# Minibinder substitutions at the surface of a VapC toxin

The target is a type II toxin-antitoxin system VapC family toxin from Pseudomonadota.

Target sequence: MAKLRYLLDLPVLAELTRPAGNRRVFTLFQQQQSACAIGAPASYALLRGVAGMRDGERREQLQAFTAELLLTGPPVLPFDHDAAIWLARADVDQARTRRNWTVLDAQLAAIAASRELVLVTRGAASFAGLADLRVEDWFRP

Starting binder sequence: MTPEELVEKMKELAEKSEGELKEDVEFKLKFLEKEVGKAPGIPSWSYYYFKLLFSDFEEENNQ

All structures and binding effects here are computer predictions, not measurements.

## Around target Glu68 and Phe26

Step 1. What follows from changing binder serine 44 to lysine?

Prediction: Predicted affinity is much higher. Serine, in the binder's third helix, hydrogen-bonds to target Glu68. The longer, positively charged lysine lies against that glutamate and forms a salt bridge, which probably explains the gain. This variant becomes the parent sequence.

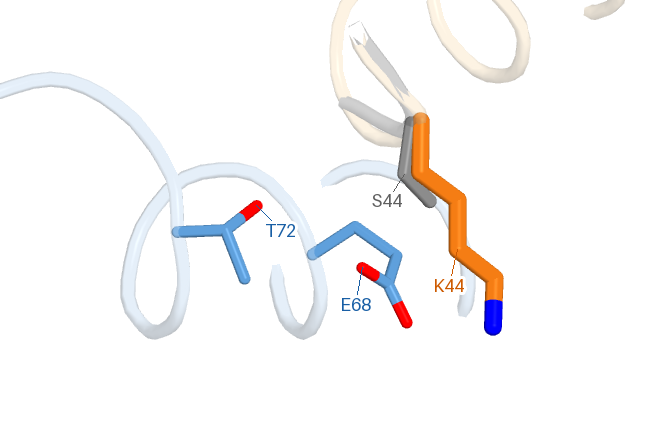
Serine 44 to lysine near target Glu68 and Thr72, with the old side chain gray, the new one orange and target residues blue. These views use one predicted model apiece and draw its polar contacts as dashes; a bond that most other predictions lack is treated as absent in the text.

Step 2. How does the binder respond to lysine 28 to tryptophan with tryptophan 45 to threonine?

Prediction: It is predicted to bind far worse, so the parent sequence stays. There, Lys28 hydrogen-bonds to the backbone of target Pro19, while Trp45 covers target Phe29, Gln33, Glu68, Leu69 and Gly73. The variant cannot be reliably placed, so its contacts are unknown.

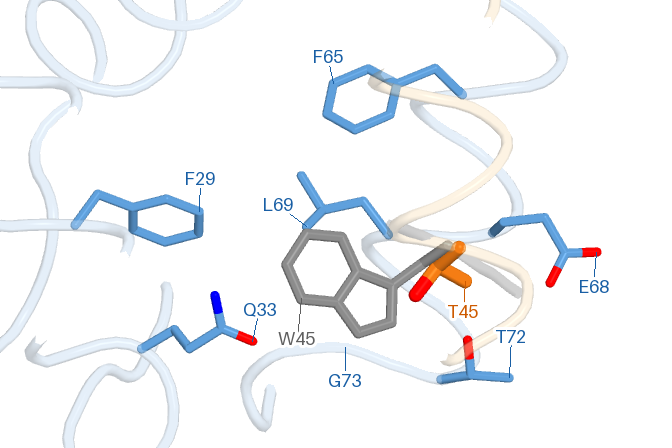
Tryptophan 45 to threonine, overlaid on the earlier pose, near target Phe29, Gln33 and Leu69.

Step 3. What about lysine 28 to arginine, lysine 44 to arginine and leucine 52 to proline?

Prediction: The set is predicted to be severely damaging and is dropped. No dependable binding arrangement emerges. Both arginines preserve charge, whereas proline may distort the helix where Leu52 meets target Thr17, Gln61 and Leu62, though its effect is not isolated.

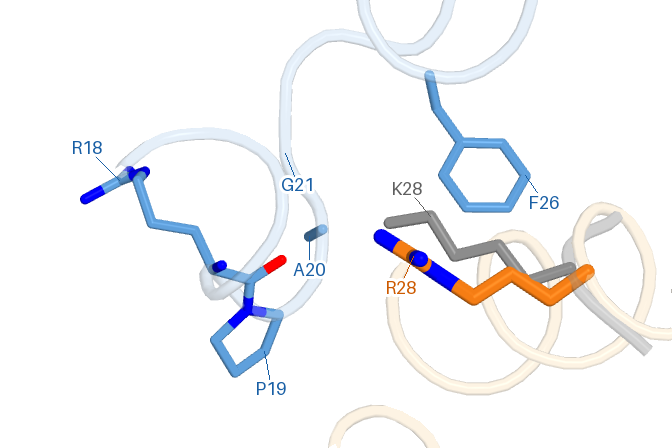
Lysine 28 to arginine near target Arg18, Pro19 and Phe26.

Step 4. How do phenylalanine 27 to glutamate, tryptophan 45 to threonine and tyrosine 49 to isoleucine fare together?

Prediction: Predicted affinity is far lower, and none is kept. In the parent sequence, Phe27 and Tyr49 both touch target Phe26. Removing their rings along with Trp45 plausibly sacrifices hydrophobic burial, but the new geometry is uncertain.

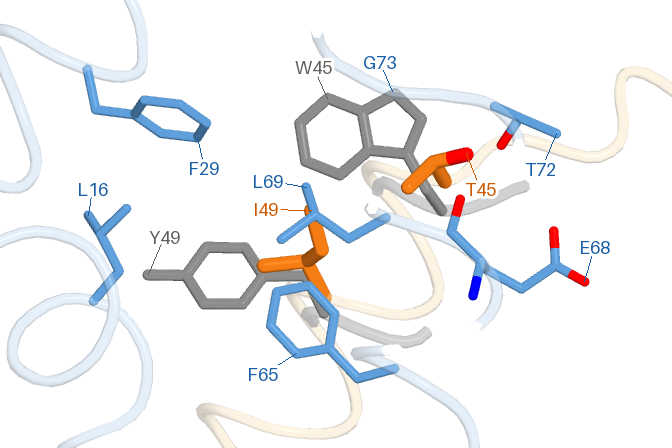
Tryptophan 45 to threonine and tyrosine 49 to isoleucine, overlaid on the earlier pose, near target Leu16, Phe29 and Phe65.

Step 5. What if phenylalanine 27 to glutamate accompanies tyrosine 48 to isoleucine and leucine 52 to tyrosine?

Prediction: This variant is predicted to bind much worse and is set aside. Tyr48 normally rests on target Ala64, Phe65 and Glu68, one helical turn from binder Leu52. Reshaping both may spoil the fit, but without a trustworthy complex the cause remains open.

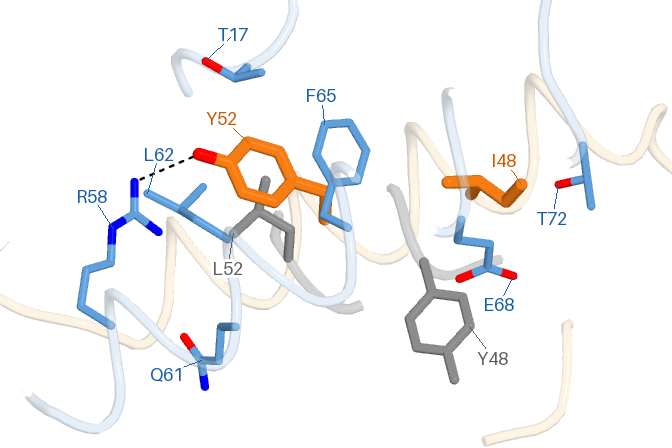
Leucine 52 to tyrosine and tyrosine 48 to isoleucine near target Thr17, Gln61 and Phe65.

Step 6. What does tryptophan 45 to threonine do alone?

Prediction: It is predicted to be highly damaging, so Trp45 stays. The binder has no convincing placement, probably because small, polar threonine cannot cover the patch around target Phe29 and Leu69. This substitution could suffice to explain steps 2 and 4, without clearing its companions there.

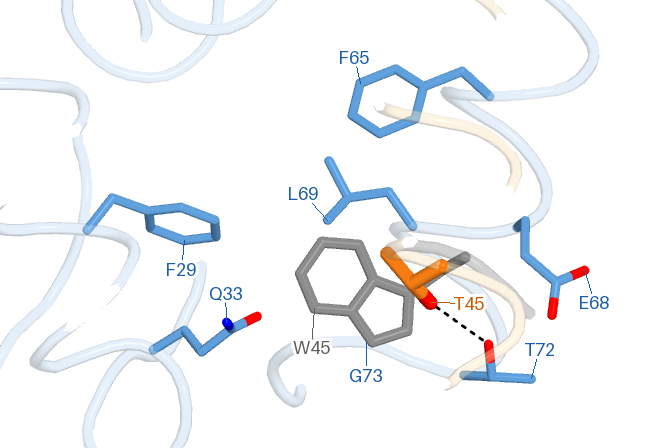
Tryptophan 45 to threonine among target Phe29, Gln33, Glu68, Leu69 and Gly73.

## Around target Pro19 and Arg58

Step 7. What comes of serine 55 to tyrosine with aspartate 56 to phenylalanine?

Prediction: The pair is predicted to be advantageous and joins the parent sequence. Tyr55 trades serine's hydrogen bond to target Gln61 for packing against target Glu57, Arg58 and Gln61, plus a hydrogen bond to that arginine's backbone. Phe56 loses aspartate's salt bridge to target Arg58 but reaches target Thr17 and Arg18, while binder Glu59 takes over the bridge. Broader packing may explain the gain.

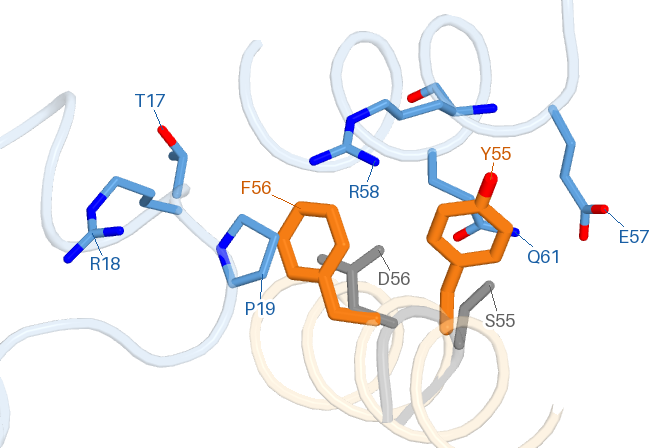
Aspartate 56 to phenylalanine and serine 55 to tyrosine near target Pro19, Arg58 and Gln61.

Step 8. What happens with tyrosine 49 to leucine, phenylalanine 56 to aspartate and asparagine 61 to alanine?

Prediction: Predicted affinity is higher, and all three carry forward. Leu49 loses tyrosine's hydrogen bond to the target Leu16 backbone, but still touches target Leu16, Phe26 and Phe65 and adds Thr17. Asp56 regains its salt bridge to target Arg58, and Ala61 makes no lasting contact. Binder Lys28 gains hydrogen bonds to the target backbone at Arg18 and Pro19, while Tyr55 retains only target Gln61. No single substitution can take the credit.

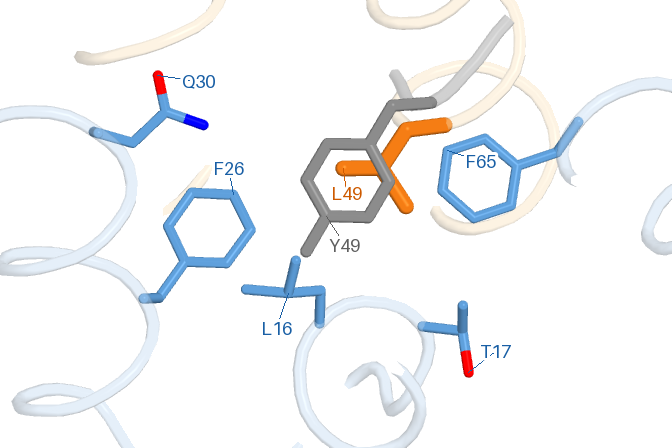
Tyrosine 49 to leucine among target Leu16, Thr17, Phe26 and Phe65.

Step 9. What is the effect of phenylalanine 57 to glycine?

Prediction: The binder is predicted to bind far worse, so Phe57 remains. Its contact with target Pro19 vanishes, as do binder Lys28's hydrogen bond to that proline and binder Asp24's salt bridge to target Arg23. The ring probably helps seat the binder against this loop, and glycine may also loosen the helix.

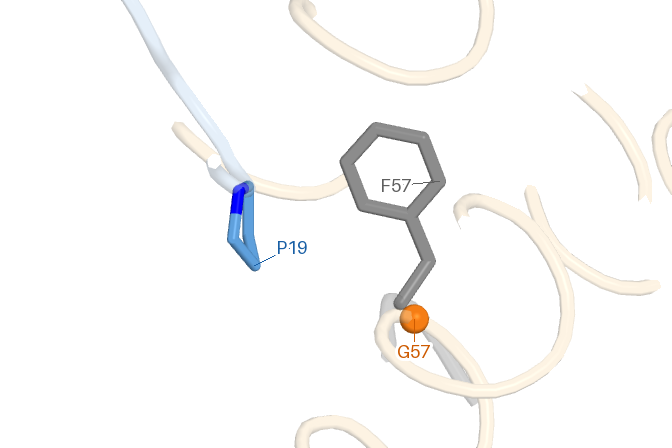
Phenylalanine 57 to glycine beside target Pro19.

## The face around target Phe26 and Phe65, and its edges

Step 10. How does phenylalanine 31 to asparagine compare?

Prediction: Predicted affinity is lower, and Phe31 is retained. Asparagine still meets target Phe26 and Gln30 but no longer Thr27. A small polar amide likely covers the target's aromatic ring less well.

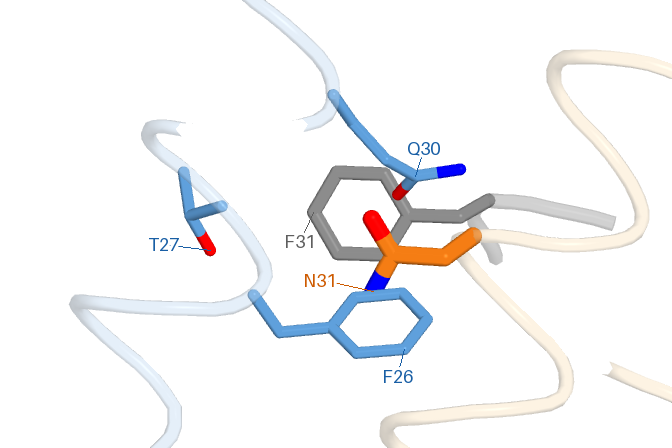
Phenylalanine 31 to asparagine near target Phe26, Thr27 and Gln30.

Step 11. What about leucine 49 to phenylalanine with tyrosine 55 to phenylalanine?

Prediction: Together they are predicted to be very damaging, and neither is kept. Phe49 loses target Thr17, Phe55 adds target Glu57 and Arg58, and binder Leu53 parts from target Arg18 and Pro19. The binder may shift, but these contacts do not clearly explain so large a drop.

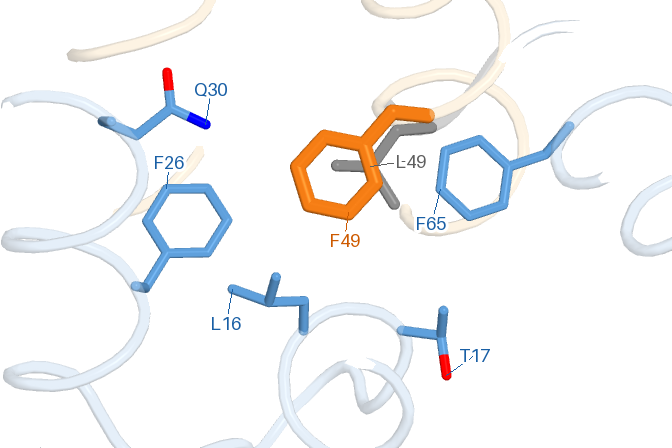
Leucine 49 to phenylalanine among target Leu16, Thr17, Phe26 and Phe65.

Step 12. What results from tryptophan 45 to tyrosine, leucine 52 to tryptophan and phenylalanine 57 to valine?

Prediction: Predicted affinity is much lower, leaving the parent sequence unchanged. Tyr45 hydrogen-bonds to target Gln33 but loses Phe29. Trp52 hydrogen-bonds to the target Thr17 backbone but loses Phe65, and Val57 only grazes target Pro19. The new bonds apparently cannot offset the lost nonpolar packing.

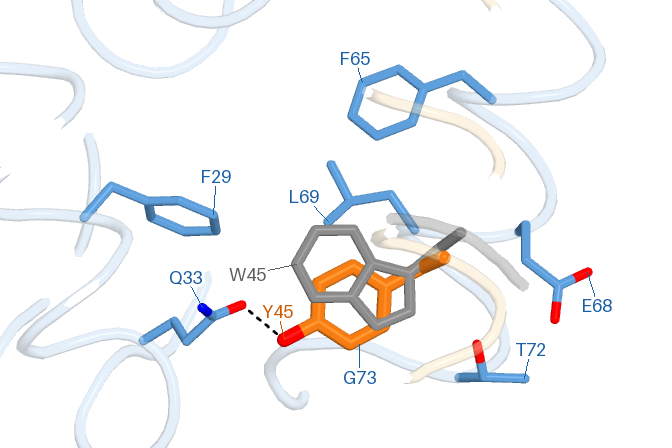
Tryptophan 45 to tyrosine near target Phe29, Gln33 and Leu69.

Step 13. How do glutamate 23 to leucine and glutamate 35 to serine fare?

Prediction: The pair is predicted to be tolerated, with little change, and is not adopted. Either residue at position 23 merely brushes target Arg23, and Ser35 gives up only marginal contact with target Gln30 and Gln33. Both positions seem peripheral.

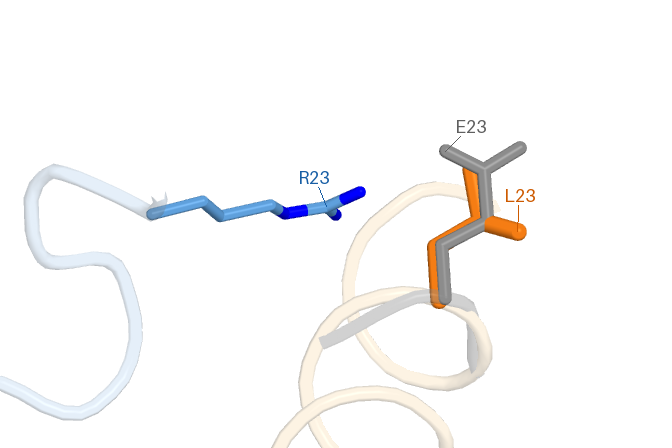
Glutamate 23 to leucine beside target Arg23.

Step 14. What follows from lysine 28 to tyrosine with lysine 44 to asparagine?

Prediction: The variant is predicted to bind worse, so both lysines stay. Tyr28 preserves the hydrogen bonds to target Arg18 and Pro19, and Asn44 touches target Glu68, as Lys44 now does without a salt bridge. Binder Asp24 loses target Ala20. These contacts explain little, though the lost positive charge may matter.

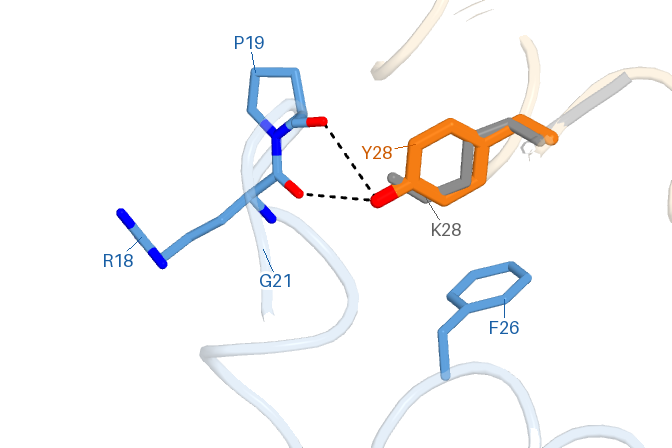
Lysine 28 to tyrosine near target Arg18, Pro19 and Phe26.

Step 15. What happens with leucine 49 to phenylalanine, phenylalanine 57 to leucine and alanine 61 to leucine?

Prediction: Predicted affinity is far lower, and the set is discarded. Phe49 again lacks contact with target Thr17, Leu57 leaves target Pro19, and position 61 stays off the interface. Binder Lys28 also loses its hydrogen bonds, suggesting a poorer fit along the target loop.

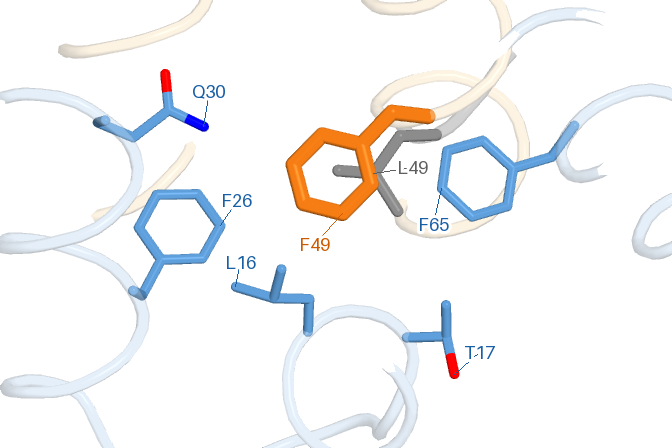
Leucine 49 to phenylalanine near target Leu16, Thr17, Phe26 and Phe65.

Step 16. What about glycine 37 to lysine, leucine 49 to alanine and tyrosine 55 to serine?

Prediction: Predicted affinity is about the same, and the parent sequence stands. Ala49 retains only target Phe65, Ser55 loses target Gln61, and position 37 stays clear of the target. Bulk at 49 and 55 may be dispensable, although the substitutions could offset one another.

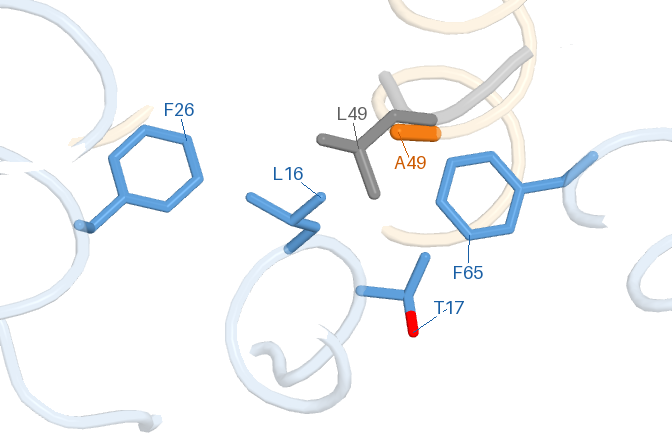
Leucine 49 to alanine among target Leu16, Thr17, Phe26 and Phe65.

## What this target wants from a binder

The best design overall comes from step 8 and is predicted to bind far better than the start. It carries serine 44 to lysine, tyrosine 49 to leucine, serine 55 to tyrosine and asparagine 61 to alanine.

Final sequence: MTPEELVEKMKELAEKSEGELKEDVEFKLKFLEKEVGKAPGIPKWSYYLFKLLFYDFEEEANQ

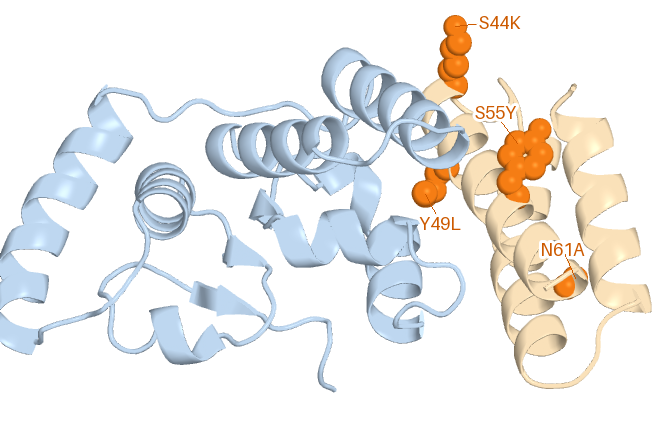
The final complex, with the target pale blue, the binder pale orange and side chains that differ from the start as orange spheres.

The predictions favor large aromatic side chains at three binder positions tested alone: Trp45 over target Phe29 and Leu69, Phe57 against target Pro19, and Phe31 beside target Phe26. They also favor lysine over serine at 44, near target Glu68.

Combined substitutions give weaker support for keeping the binder's packing residues Phe27, Tyr48 and Leu52, and Lys28 toward the target loop's backbone. Position 49 accommodates leucine or alanine, whereas both variants with phenylalanine there fare much worse. Positions 23, 35 and 55 appear more permissive.

The predictions argue against shrinking the aromatic anchors, putting proline or glycine into the contact face of the third helix, and trading nonpolar packing for extra hydrogen bonds.